Minibinder variants against a bacterial GIY-YIG nuclease family protein

The binder covers a largely basic surface of its target, a bacterial GIY-YIG nuclease family protein. Arginines and lysines flank a stretch of strand that offers hydrogen bonds, beside a patch of small side chains.

Target sequence: MTYFVYVLRSERDGRCYTGITDNPERRLRQHNKGNSATPSTKNRGPFVLMHKERVANRCIARKREKYLKSGIGREFLKKKYAPL

Starting binder, 69 residues: MSKREEIAKLANEFESLLKENGYYESPDPLIDEAFEIISQAEWADEEYLDEYIKLLKKNIKKLKKKINQ

Predicted complex (target, then binder):
């Protein structure tokens, strides 16, 4: 099974949203339409897909998601995607 | 119990139920949505905590109903 850890950036507030899914493009569309089950993305659209990692399964994705949401993981993303 | 502690308890319960009942690696889009809820509740901003508590409880109830069918 192919699974993903993904990071969206809100163009409205500049804040990131990290999640896991089997289809990041579908999930992005759901968040941008505002028909997501999660309150945290309401009225924050539009979002862009900033980062995507393919992983073997949901178990691995959950571990990686927790890392990317951590302080160390956020520094990793900041370093990778920050303009120099 | 703080709201963040309650969310942690509910999220762990929800994830454990999914694992125990063979749904953890299911490709079902409903399971994909379930993990979105768990994930986002664990890291929610203070202003959303009450809403996530309600959402977790609702989805745990729905899952238990599905298991009993």
């Amino acid at each position: 099974m192919t699974y993903f850890v993904y990071v969206l950036r809100s163009e409205r507030d500049g804040r990131c949203y990290t999640g896991i899914t089997d289809n990041p493009e579908r999930r992005l569309r759901q968040h941008n339409k505002g028909n997501s089950a999660t309150p945290s993305t309401k009225n924050r659209g539009p979002f862009v897909l900033m980062h995507k990692e393919r992983v073997a399964n949901r178990c691995i994705a959950r571990k990686r998601e927790k890392y990317l949401k951590s302080g160390i993981g956020r520094e990793f993303l900041k370093k990778k995607y920050a303009p120099l | 119990m703080s709201k963040r502690e309650e969310i942690a308890k509910l999220a762990n319960e929800f994830e454990s139920l999914l694992k125990e009942n063979g749904y953890y690696e299911s490709p079902d889009p409903l399971i994909d949505e379930a993990f979105e809820i768990i994930s986002q509740a664990e890291w929610a901003d203070e202003e959303y905590l009450d809403e996530y508590i309600k959402l977790l409880k609702k989805n745990i109830k729905k899952l238990k109903k599905k298991i009993n069918q």

The binder engages mainly through its second helix, helped by the preceding loop and the other two helices. All structures and outcomes here are computed, and none has been measured. Each variant is made from the best design so far and compared with it, and mutated positions are always the binder's.

The first variant changes E to P at position 33 and E to L at position 36, both in helix 2. E33 rests against target A37, while E36 hydrogen-bonds to target Y6, Y17 and H31. The binder is predicted to bind far less readily, and no reliable pose emerges. Proline probably disrupts the helix, though this pair cannot separate the two effects.

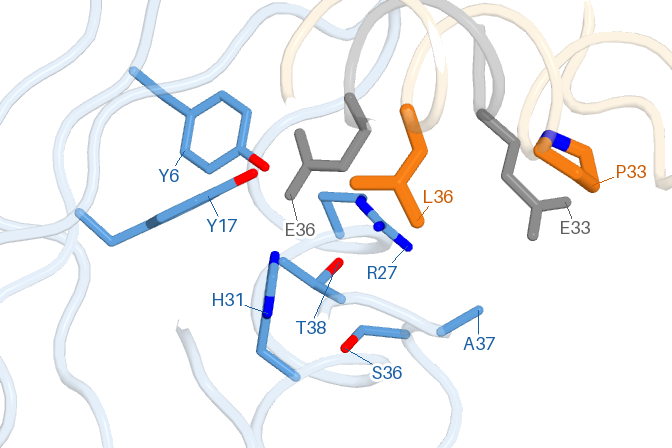
E to P at 33 and E to L at 36 near target Y17, H31 and A37, with old side chains gray, new ones orange and target residues blue. The close-ups each come from a single predicted structure, whose polar contacts are dashed; only those that persist from model to model count as bonds in the text.

E to L at position 36 is next paired with I to F at position 37, where isoleucine touches target A37. Predicted affinity is about level, and neither mutation is kept. L36 gives up the glutamate's hydrogen bonds but still lies against target R27 and T38, and F37 stays on A37. Those bonds seem dispensable, which points to proline as the earlier problem.

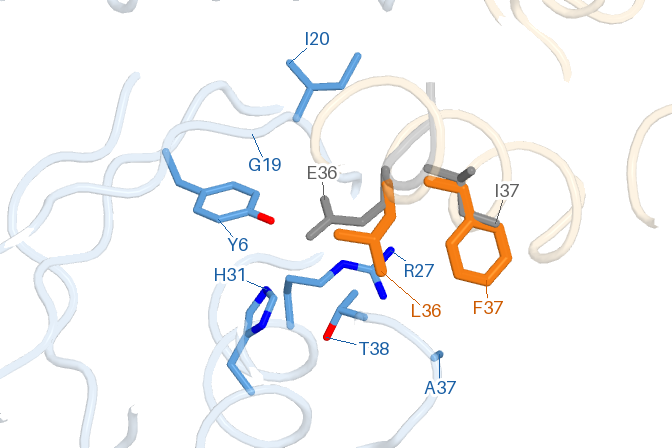
E to L at 36 and I to F at 37, near target R27, A37 and T38.

D to Y at position 32 replaces a helix 2 aspartate that hydrogen-bonds to target Y3 and T21 and forms salt bridges with R26 and R27. Modelled binding drops, and the binder's placement becomes uncertain. A bulky neutral ring likely cannot satisfy these arginines.

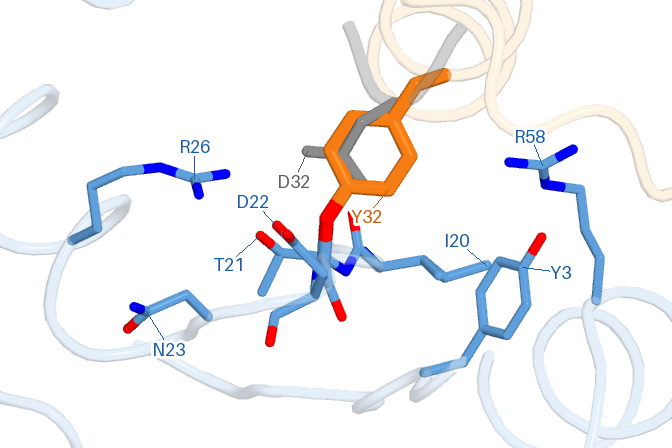
D to Y at 32, near target Y3, T21 and R26.

Another variant combines E to M at position 25 with I to W at position 31. E25, in the loop, hydrogen-bonds to the backbone of target R58 and C59, while I31 only grazes R58. As a result, computed affinity decreases, with no dependable pose. Lost hydrogen bonds or crowding by tryptophan could be responsible.

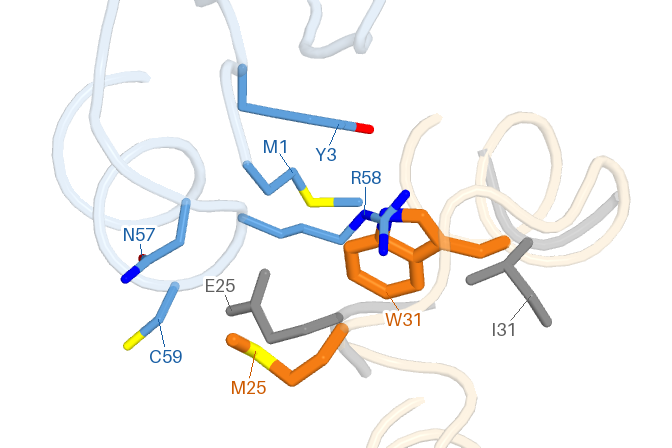
E to M at 25 and I to W at 31, overlaid on the earlier pose near target R58 and C59.

D to L at position 32 comes with Y to R at position 52. D32 pairs with target R26 and R27, and Y52, in helix 3, covers target T38 and P39 and hydrogen-bonds to S40. The binder is expected to bind much less readily and cannot be placed with confidence. Removing an acid and adding a base may both be costly against a positive surface.

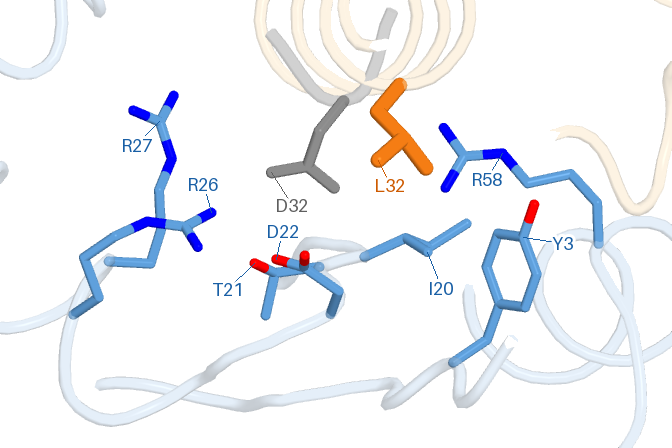
D to L at 32, near target T21, R26 and R27.

Y to F at position 48 removes the hydroxyl from a helix 3 ring lying against target P39 and S40. The affinity prediction is roughly flat, so Y48 stays. F48 still meets P39, suggesting that the hydroxyl adds little.

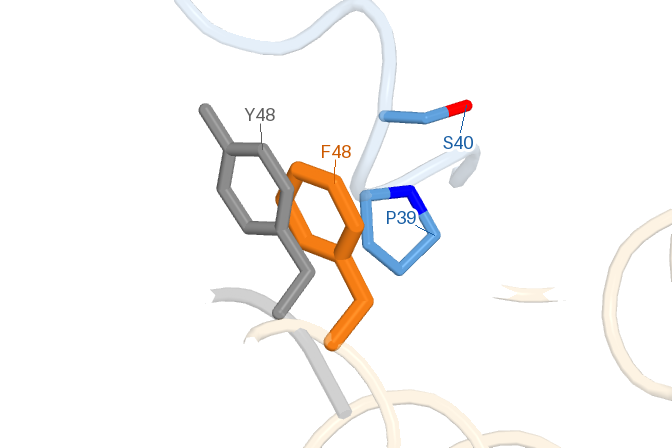
Y to F at 48, beside target P39 and S40.

D to E at position 32 and E to D at position 33 lengthen the acid facing target R26 and R27 and shorten the one touching target A37. Modelled binding rises, and both mutations are carried forward. E32 keeps the aspartate's partners and adds a salt bridge to target R58, while D33 gains one to R27. Better charge pairing is the likely reason, though neither mutation can be credited alone.

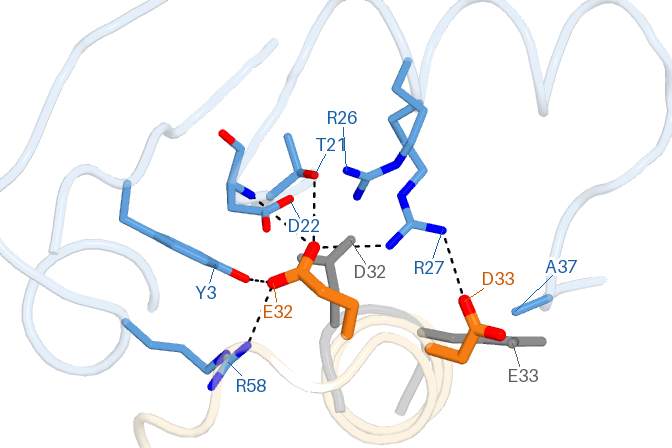
D to E at 32 and E to D at 33, near target R26, R27 and R58.

E to L at position 36 is now made alone. In this background E36 hydrogen-bonds to target Y17 and H31 and forms a salt bridge with R27. With the change, predicted affinity increases, and L36 joins the best design so far. Leucine nestles against target R27 and T38, and binder S39 gains hydrogen bonds to target T18 and K69. With E32 and D33 already serving R27, a nonpolar neighbour may be cheaper to bury than another acid. Earlier, the different background or the accompanying mutations may have hidden this benefit.

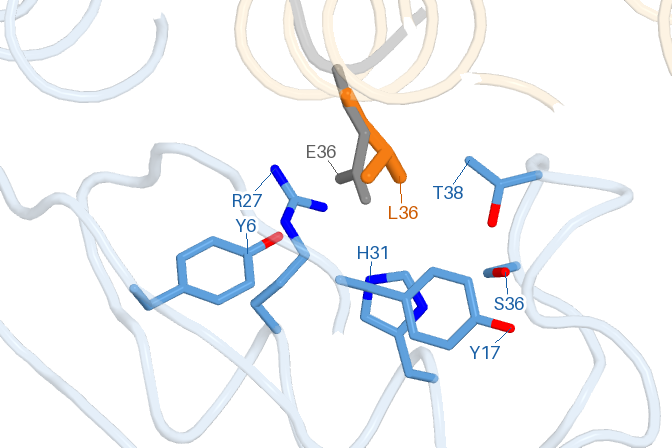
E to L at 36, near target Y17, R27, H31 and T38.

E to D at position 51 and Y to L at position 52 alter two residues that touch target P39, with Y52 also bonding to S40. The binder is predicted to bind far less readily, and its pose is unresolved. The shorter side chains may loosen helix 3's hold on this patch.

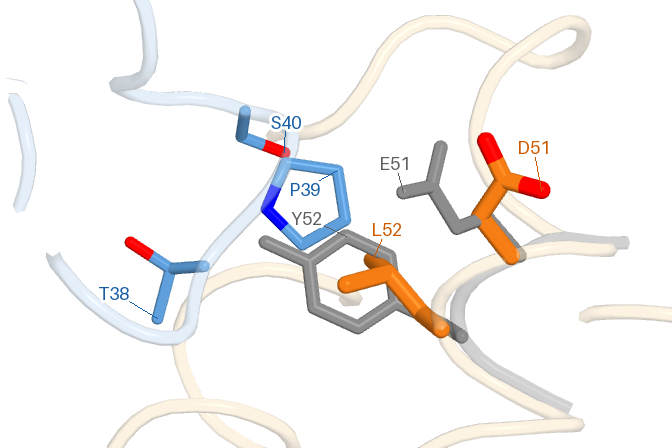
E to D at 51 and Y to L at 52, overlaid on the earlier pose near target P39 and S40.

E to L at position 25 replaces the loop glutamate that bonds to the backbone of target R58 and C59. Computed affinity is sharply down, with no trustworthy pose. Leucine, like methionine before it, presumably cannot stand in for the carboxylate as a hydrogen-bond acceptor.

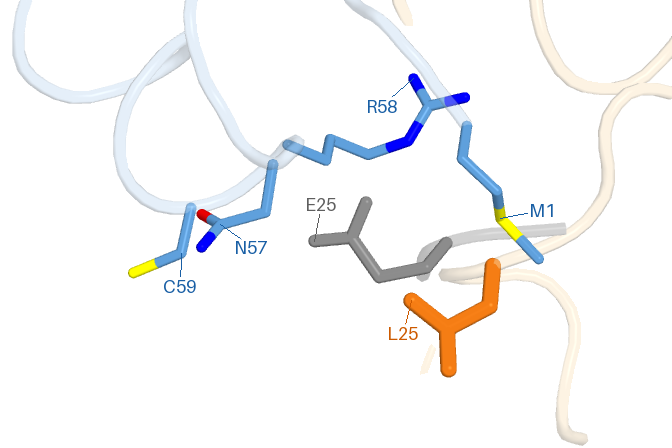
E to L at 25, near target N57, R58 and C59.

S to T at position 39 adds a methyl group to a helix 2 residue that hydrogen-bonds to target T18, E65 and K69. Modelled binding holds about steady, and serine is retained. T39 keeps its backbone bond to K69 and leans on target R62 and E65, so new packing may offset the lost hydrogen bonds.

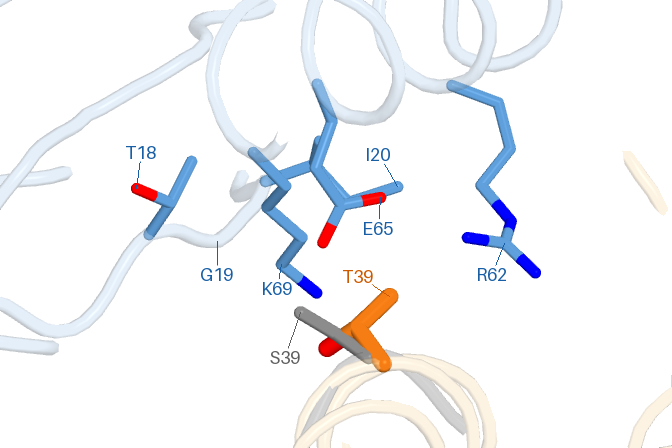
S to T at 39, near target R62, E65 and K69.

Y to R at position 24 and F to L at position 35 replace two aromatic residues. Y24 lies against target R58 and C59, and F35 against target I20, R58 and R62. As a result, predicted affinity decreases greatly, leaving no convincing pose. A positive charge beside R58, the loss of ring packing, or both could explain it.

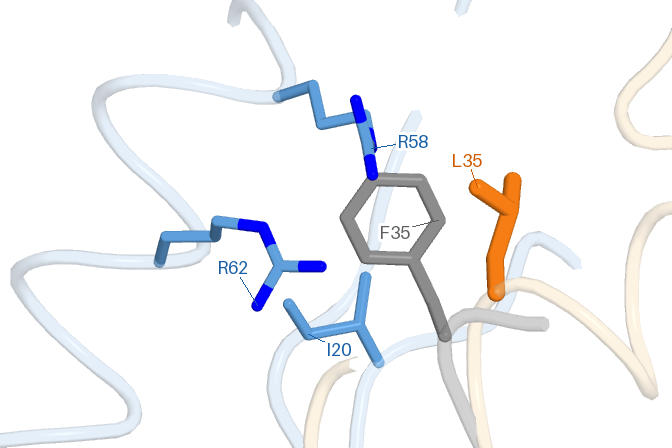
F to L at 35, near target I20, R58 and R62.

W to A at position 43 removes a large helix 2 ring that rests on target K69. The binder is predicted to bind far more readily, and this becomes the best design so far. A43 merely brushes target R15, and binder S39 loses its side-chain bonds to target T18 and K69. The contacts do not explain the gain, though tryptophan may have been awkward to accommodate.

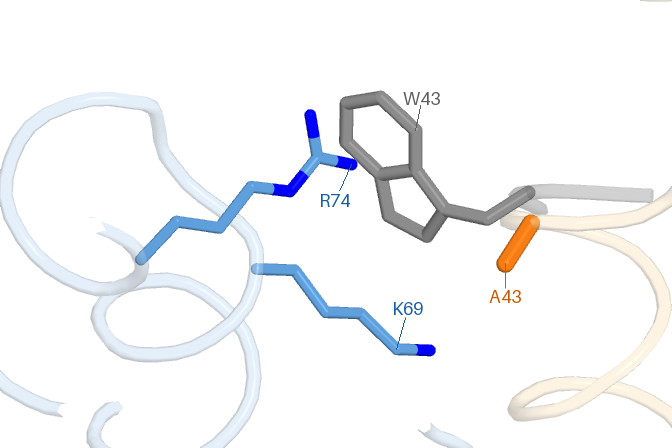
W to A at 43, near target K69 and R74.

E to K at position 32 reverses the charge that pairs with target R26, R27 and R58. Expected affinity is steeply down, and no reliable placement remains. Repulsion is the likely cause, consistent with the losses in the other variants lacking an acid here.

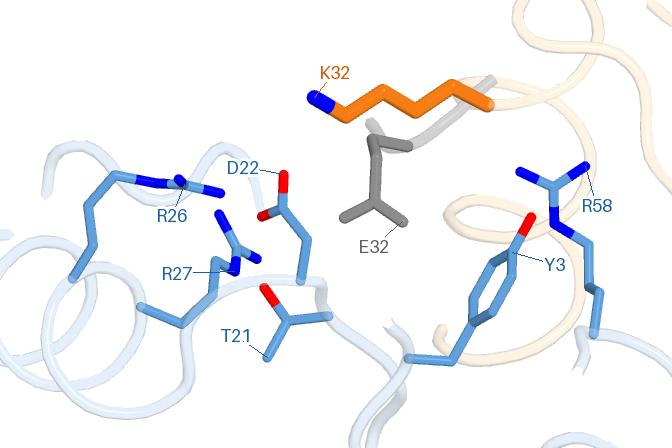
E to K at 32, near target R26, R27 and R58.

E to Y at position 15 replaces a helix 1 glutamate that forms a salt bridge with target R62. Modelled binding drops heavily, and the pose is uncertain. Lost charge pairing or added bulk may be responsible. The bridge alone may not explain it, since it also disappears in the F48 variant at no evident cost.

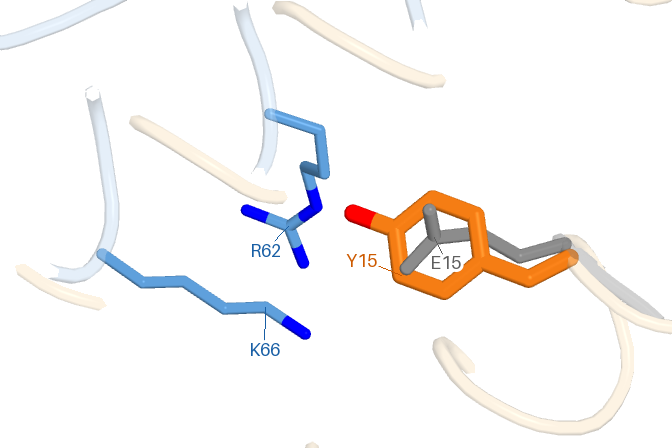
E to Y at 15, overlaid on the earlier pose near target R62 and K66.

E to W at position 25 accompanies E to M at position 51. E25 holds the backbone of target R58 and C59, and E51 touches target P39. With these mutations, computed affinity decreases greatly, and the binder finds no clear position. Losing E25's bonds would fit the other variants at that site, but M51 may contribute.

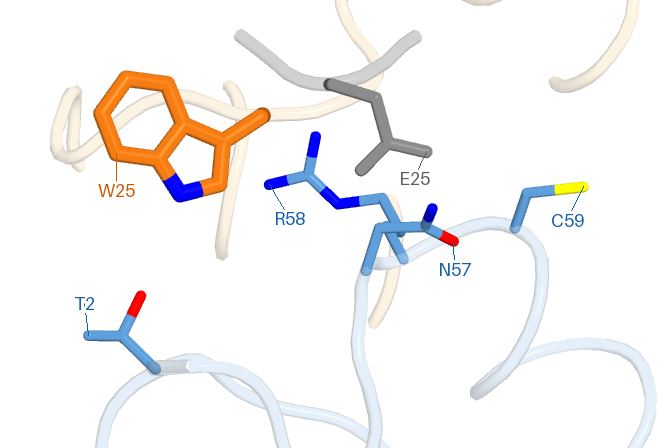
E to W at 25, overlaid on the earlier pose near target N57, R58 and C59.

Y to E at position 52 replaces the ring that spans target T38, P39 and S40 and hydrogen-bonds to S40. The binder is expected to bind much less readily, without a dependable pose. Glutamate, like arginine and leucine, probably cannot match tyrosine's combination of a flat face and a hydroxyl.

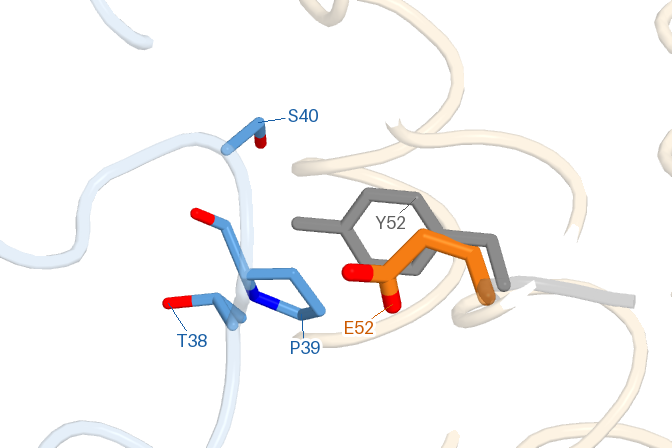
Y to E at 52, overlaid on the earlier pose near target T38, P39 and S40.

The best design overall carries D to E at position 32, E to D at position 33, E to L at position 36 and W to A at position 43. It is predicted to bind far better than the start, and its interface is modelled with confidence.

Final sequence: MSKREEIAKLANEFESLLKENGYYESPDPLIEDAFLIISQAEAADEEYLDEYIKLLKKNIKKLKKKINQ

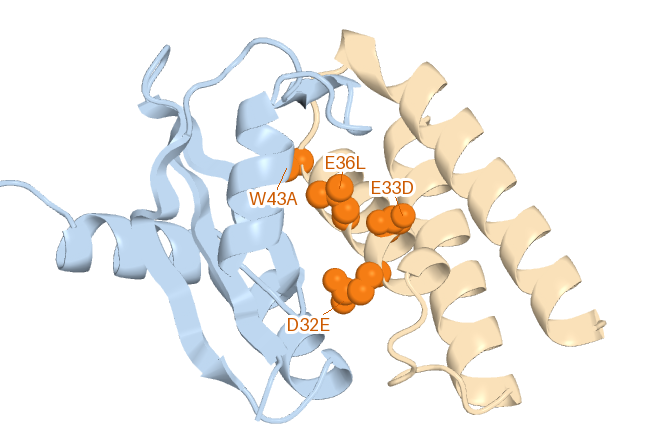
The final complex, with the target pale blue, the binder pale orange and side chains that differ from the start as orange spheres.

The predictions favor a binder that meets this target's arginines with well-placed acids. Binder E32, introduced together with D33, reaches target R26, R27 and R58. Binder E25 accepts hydrogen bonds from the backbone of target R58 and C59, and binder E15 pairs with target R62. Tyrosine is favored at position 52, over target T38 to S40, and at least one of the binder's Y24 and F35 appears important beside R58. Position 36 does better with leucine once E32 and D33 are present, and position 43 does much better with alanine than with tryptophan. Conservative changes at 39 and 48 make little predicted difference. The predictions argue against removing the acids at 15, 25 or 32, replacing the ring at 52, adding positive charge near the target's arginines and, probably, putting proline in helix 2.